# Editing a minibinder against ribonuclease VapC

The target was the bacterial ribonuclease VapC.

Target sequence: MAVFIDTSALYAALDADDDNHEMSVRTWRDLGESGEMLSTSNYVLIETIAVVGRRLGLQAVRDFQTQFVPLLEVHWVDESLHELAVAALLTASRRNLSLVDCVSFEIARRQRLGKVFAFDAHFGEQGFLCIP

Starting minibinder: MTEREYEENMKDFYVMAQNLKEYESVVVPTSSTVLKKFSFEELKKLFDERGFDLKINEDGNYFIKRKQ

Modelled complex:
Amino acid sequence: MAVFIDTSALYAALDADDDNHEMSVRTWRDLGESGEMLSTSNYVLIETIAVVGRRLGLQAVRDFQTQFVPLLEVHWVDESLHELAVAALLTASRRNLSLVDCVSFEIARRQRLGKVFAFDAHFGEQGFLCIP
Amino acid sequence: MTEREYEENMKDFYVMAQNLKEYESVVVPTSSTVLKKFSFEELKKLFDERGFDLKINEDGNYFIKRKQ
């Protein structure tokens, strides 16, 4: 089985001052031990690098690239998936919903991933089982 | 692979192998950003030297386990 990894989970694991830090680190370690495949998209990677670099600096980006990315199955978003996600974003018309979220929903659905590691309510609202 | 590329890949491997010590075992995709740069036979040797057993599981992914 596999679990989709959202930006919110990765960020919390990297930011020691985040309220969800300890929970995120523990959940990440438990997932690694479970033998489940840890999946994400290159859009999540881009978003994570951007927010981590801006808020935590380049050493945190290096930590992300060395500690998290090597364990991840990265799905590269093609033009078709991108266009589908843009259409979904514009149709939903929600201010807090991002393109990255829409891509994530589609990947999780296509890969039949019922579980998502995230601290963002959007995934639960879409019917995914959110862990922790 | 150039000597410079090999040295950079090995640095990344050592960092990953150090981080993997936190796990009893872990499943890693063959597309891993670090591990994809090595052949399976190279990885078996490198992981063995670092105290890990490497296998390919039934799904075609790497299964890496600390030696007992």
């Amino acid at each position: 089985m596999a679990v989709f990894i959202d930006t919110s989970a990765l960020y919390a694991a990297l930011d020691a001052d985040d309220d969800n830090h300890e929970m995120s680190v523990r959940t990440w370690r438990d997932l690694g031990e479970s033998g489940e495949m840890l999946s994400t998209s290159n859009y999540v990677l881009i978003e994570t690098i951007a927010v981590v670099g801006r808020r935590l600096g380049l050493q945190a980006v290096r930590d992300f690239q060395t500690q998290f990315v090597p364990l991840l199955e990265v799905h590269w978003v093609d033009e078709s998936l991108h266009e589908l996600a843009v259409a979904a974003l514009l149709t939903a018309s929600r201010r807090n919903l991002s393109l990255v979220d829409c891509v994530s929903f589609e990947i999780a659905r296509r890969q039949r991933l019922g579980k998502v590691f995230a601290f963002d309510a959007h995934f639960g609202e879409q019917g995914f089982l959110c862990i922790p | 692979m150039t000597e410079r590329e090999y040295e950079e890949n090995m640095k990344d491997f050592y960092v990953m192998a150090q981080n993997l010590k936190e796990y009893e075992s872990v499943v890693v995709p063959t597309s891993s950003t670090v591990l994809k740069k090595f052949s399976f036979e190279e990885l078996k040797k490198l992981f063995d030297e670092r105290g890990f057993d490497l296998k390919i599981n039934e799904d075609g992914n790497y299964f890496i386990k600390r030696k007992q």

All structures and binding outcomes here were computed, and none was tested by experiment.

## Trial 1: M16→F

Binder M16, in the first helix, rested against target P70. Binding with M16→F was predicted to worsen sharply, and the edit was dropped. No reliable complex emerged, so contacts could not show why an aromatic ring failed to replace the flexible methionine in this setting.

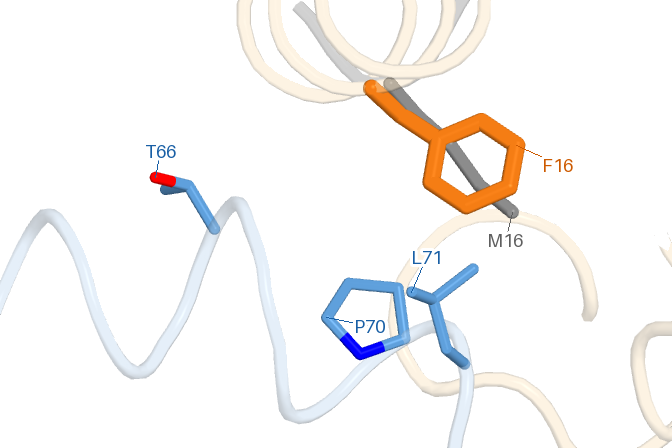
M16→F beside target T66, P70 and L71, with the old side chain gray, the new one orange and target residues blue. Each close-up shows one of several predicted models, with close polar atoms joined by dashes; the discussion ignores those that don't recur across predictions.

## Trial 2: N19→F and Y23→F

Binder N19, in the first helix, hydrogen-bonded to the backbone of target T66. In the following loop, Y23 hydrogen-bonded to target W28 and lay against G32, E33 and L71. The predicted effect on affinity was beneficial, and both edits were kept.

F19 met target Q67 and L71, F23 met target R29, G32 and L71, and binder V28 also gained contact with L71. Better burial of this leucine probably outweighed the lost hydrogen bonds, though the trial did not separate the edits.

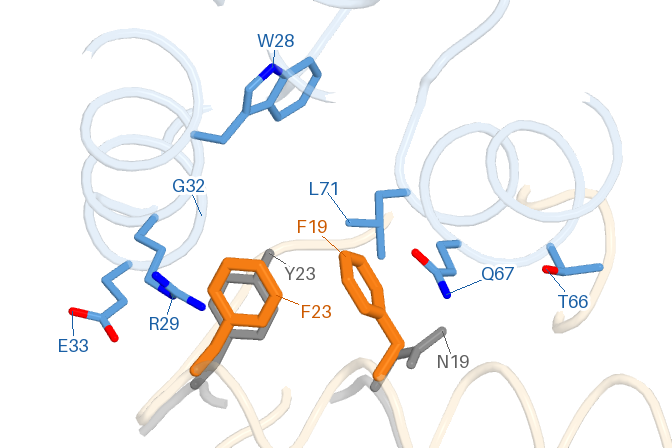
N19→F and Y23→F among target W28, R29, G32, E33, T66, Q67 and L71.

## Trial 3: F19→K, S25→N and V26→R

Binder F19 covered target Q67 and L71. In the first strand, S25 grazed target G32 and E33, and binder V26 grazed G32. In predicted binding, the variant was severely impaired, and it was discarded. It had no dependable bound position. Putting a charge where a ring had covered leucine may have been costly, but either strand edit could have contributed.

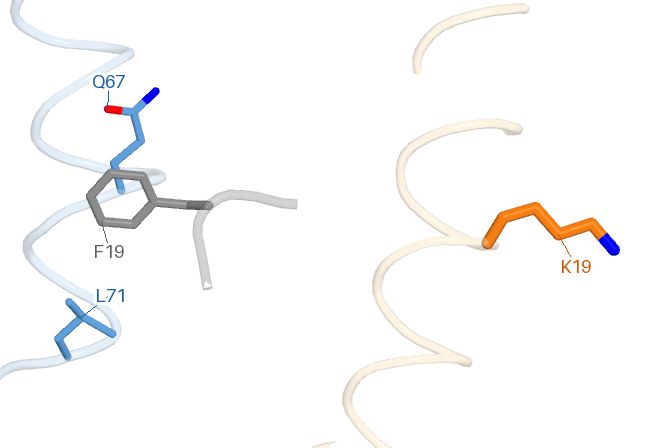
F19→K near target Q67 and L71, with the variant overlaid on the earlier design's pose.

## Trial 4: P29→M

Binder P29, in a loop, nestled against target M37, L72 and E73. Compared with the best design so far, the P29→M variant ranked far lower for predicted binding, so proline stayed. The binder could not be placed with confidence. Since methionine is also nonpolar, the site probably depended on proline's compact shape or its restraint of the backbone.

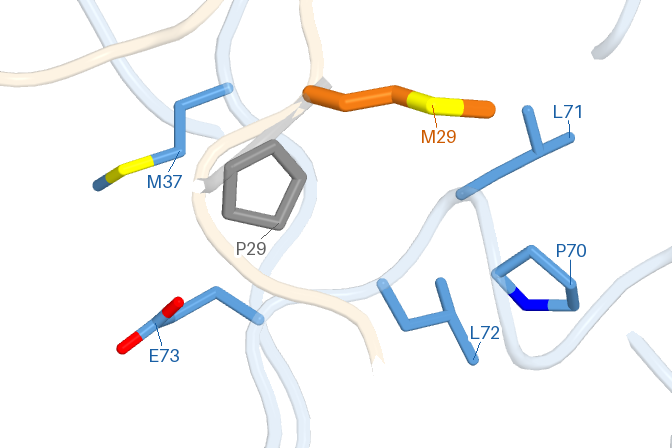
P29→M beside target M37, P70, L71, L72 and E73.

## Trial 5: M16→I

Isoleucine replaced the binder's helical M16, which touched target P70. Predicted binding went down steeply, and methionine was retained. No convincing complex formed in the model. Isoleucine branches close to the backbone, which may have suited the helix poorly or limited its reach toward the target.

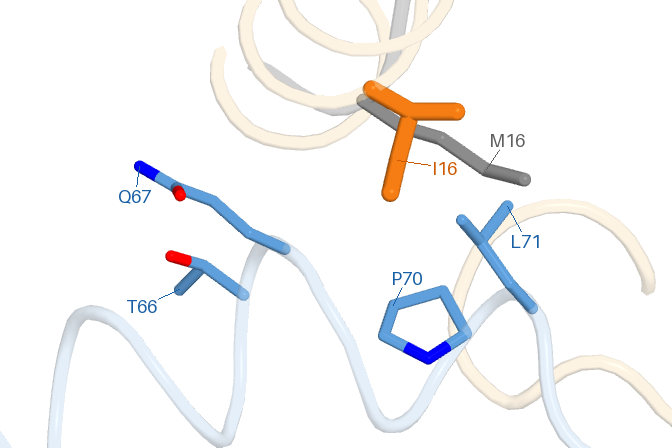
M16→I near target T66, Q67, P70 and L71.

## Trial 6: F23→L, T33→K and D59→K

All three edits fell in binder loops. F23 lay against target R29, G32 and L71, while T33 skimmed target V69 and P70, and D59 scarcely reached target M1. Binding was predicted to worsen greatly, and none of the edits was kept. The bound arrangement was uncertain. Losing the flat ring over the target's glycine was one plausible cause, inseparable here from the added lysines.

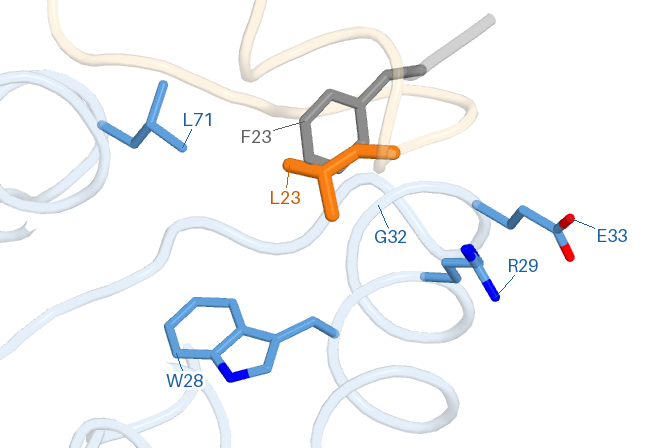
F23→L among target W28, R29, G32, E33 and L71.

## Trial 7: N61→D

Binder N61, in the third strand, leaned on target M37. The expected effect of N61→D on affinity was detrimental, so asparagine remained. Aspartate still touched M37, leaving no lost contact to explain the decline. A charged group may have been harder to accommodate beside methionine than a neutral amide of similar size.

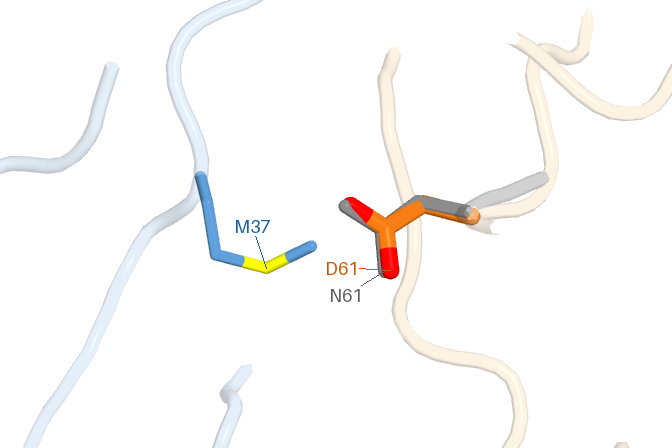
N61→D beside target M37.

## Trial 8: S25→R

Binder S25, in the first strand, made only glancing contact with target G32 and E33. As modelled, binding of the S25→R variant was impaired, and serine stayed. Arginine lay against target E33, but no salt bridge appeared. The added contact perhaps failed to repay the cost of confining a long, charged side chain.

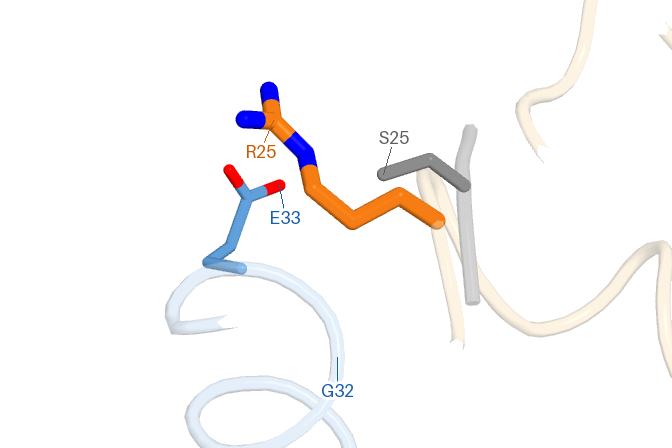
S25→R near target G32 and E33.

## Trial 9: V26→K

Next along that strand, binder V26 lightly brushed target G32. Against the best design so far, the V26→K variant ranked far lower for predicted binding and was set aside. It yielded no trustworthy complex. Together with the earlier variant containing V26→R, this suggested that the position suited a branched, nonpolar, strand-favoring residue better than a long cation.

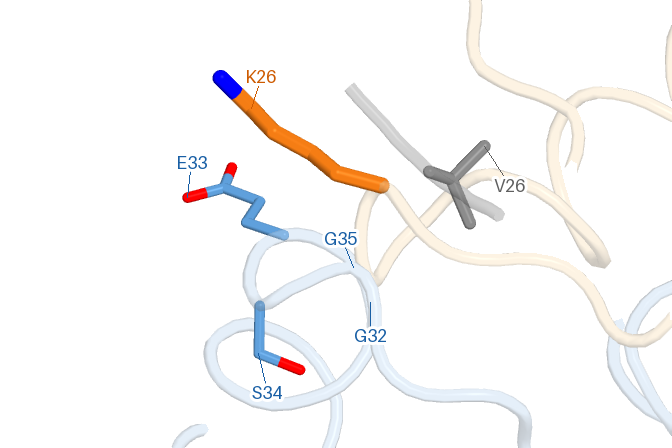
V26→K near target G32, E33, S34 and G35, with the variant superimposed on the earlier design's pose.

## Trial 10: F23→E and S32→L

In the binder's loops, F23 contacted target R29, G32 and L71, and S32 hydrogen-bonded to the backbone of target P70. Computed binding fell sharply, and both edits were rejected. The binder's placement was unresolved. Either edit could have been responsible, since glutamate removed an aromatic surface and leucine's side chain could not form serine's hydrogen bond.

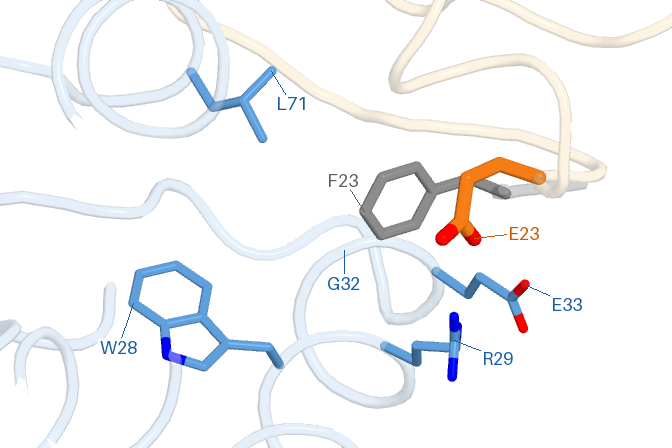
F23→E among target W28, R29, G32, E33 and L71, with the variant overlaid on the earlier design's pose.

## Trial 11: E24→K

Binder E24, in the loop after the first helix, only just reached target E33. Binding with E24→K was predicted to improve, and the variant became the best design so far. Lysine settled against E33. No salt bridge was seen, but replacing a negative charge with a positive one near this glutamate probably relieved repulsion.

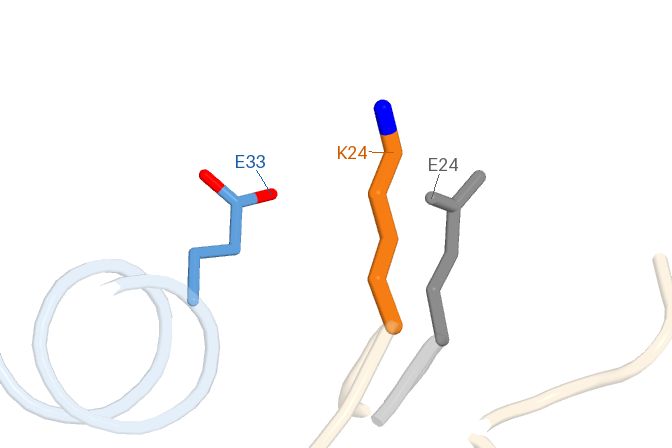
E24→K beside target E33.

## Trial 12: K24→R and V34→F

Both positions lay in binder loops, K24 against target E33 and V34 against target P70. The predicted effect on affinity was strongly detrimental, and neither edit was carried forward.

Yet R24 formed a salt bridge with target E33, F34 still touched target P70, and binder V15 and L20 gained contacts with target T66 and L71, respectively. These contacts did not explain the loss. The larger residue at position 34 may have disturbed the fit, but neither edit was tried alone.

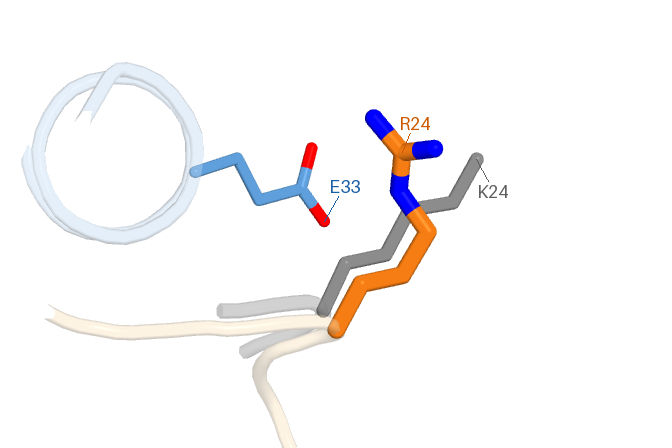
K24→R beside target E33.

## Trial 13: F19→H, T33→Y and V34→I

The binder's helical F19 now covered target Q67, F68 and L71. Its loop residue T33 grazed target V69 and P70, and its V34 rested on P70. In predicted binding, the variant was heavily impaired, and it was dropped. No reliable bound structure emerged. The more polar histidine may have covered the hydrophobic patch poorly, although the enlarged loop residues were also possible causes.

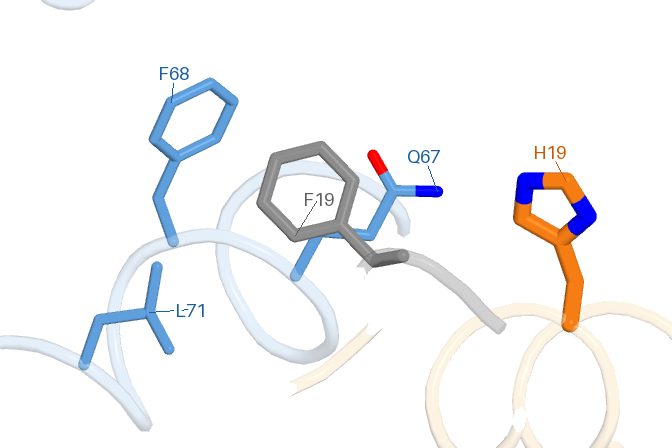
F19→H near target Q67, F68 and L71, with the variant superimposed on the earlier design's pose.

## Trial 14: M16→N, P29→R and V34→W

The binder's helical M16 and loop residue V34 both touched target P70, while its loop residue P29 met target M37, L72 and E73. Set beside the best design so far, the variant ranked far lower for computed binding and was discarded. Its position on the target was uncertain. Losing P29 had already been costly in a single edit, and polarity or bulk near target P70 may have added to the damage.

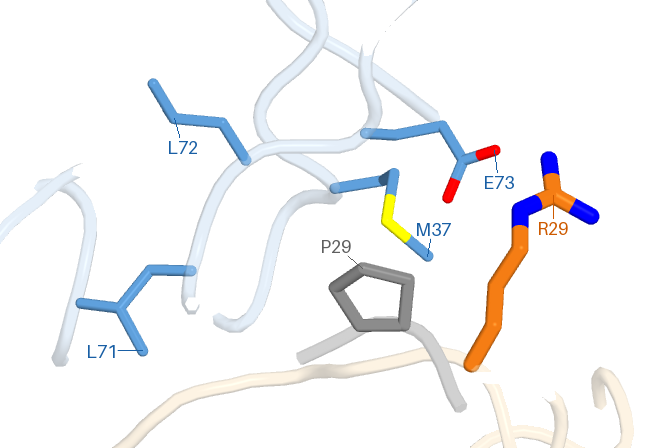
P29→R beside target M37, L71, L72 and E73.

## Trial 15: M16→F, V26→I and D59→K

In the binder, helical M16 touched target P70, strand residue V26 skimmed target G32, and loop residue D59 had no consistent partner. Predicted binding went up greatly, and all three edits were kept.

F16 spanned target Q67, P70 and L71, and I26 lay against target G32 and L71. Binder P29 also gained contact with L71, whereas K59 merely brushed target M1. Fuller enclosure of L71 was a likely reason for the gain, but no single edit could be credited. M16→F alone had fared very badly in the starting design, so its effect apparently depended on the accompanying edits or those adopted earlier.

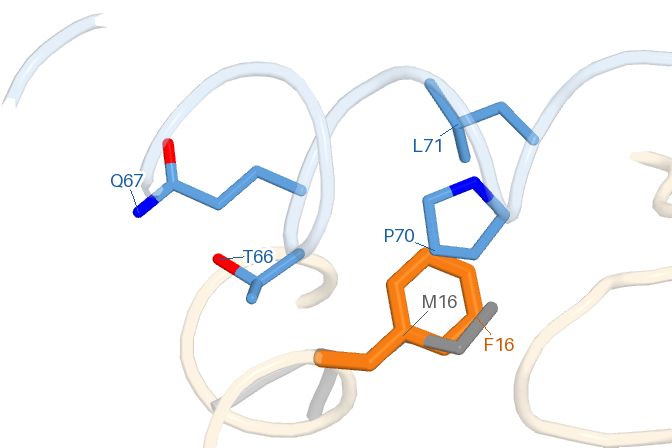
M16→F among target T66, Q67, P70 and L71.

## Trial 16: F19→N

This edit restored asparagine in the binder's first helix, where F19 covered target Q67, F68 and L71. Binding with F19→N was predicted to worsen, so phenylalanine stayed.

N19 only grazed target T66 and Q67, without recovering its original hydrogen bond. Binder P29 lost contact with target L71, although binder K24 gained a backbone hydrogen bond to target E33. This isolated reversal suggested that the ring's hydrophobic packing mattered in its own right.

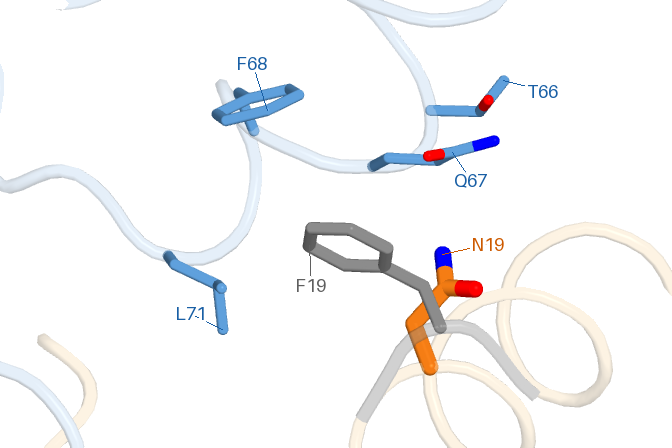
F19→N near target T66, Q67, F68 and L71.

## The design with M16→F, N19→F, Y23→F, E24→K, V26→I and D59→K

The overall best design came from trial 15. It was predicted to bind far better than the starting design, and its interface was modelled with confidence.

Final sequence: MTEREYEENMKDFYVFAQFLKEFKSIVVPTSSTVLKKFSFEELKKLFDERGFDLKINEKGNYFIKRKQ

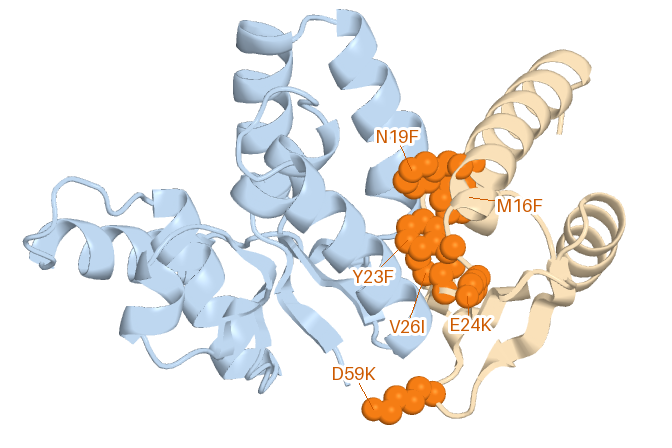
The final complex, with the target pale blue, the binder pale orange and side chains that differ from the start as orange spheres.

## What the predictions favored

The predictions favored a nonpolar enclosure around target P70 and L71. Binder F16, F19, I26, V28 and P29 all met L71, while F16 and V34 covered P70. Single edits supported phenylalanine at binder position 19, proline at 29, a nonpolar residue at 26 and a neutral amide at 61 beside target M37. Phenylalanine at 16 was favored only in combination with other edits.

Around this core, the preferred binder laid aromatic F23 over target R29 and G32 and set V27 against target G35. Its small, polar S32 hydrogen-bonded to the backbone of target P70, and its E22 formed a salt bridge with target R29. Near target E33, lysine was favored over glutamate at binder position 24.

The predictions argued against arginine at binder position 25, lysine at 26, aspartate at 61, isoleucine at 16 and replacing P29. Variants that removed the ring at 23, replaced S32 or enlarged residues 33 or 34 also fared poorly, though each carried other edits, making those warnings less certain.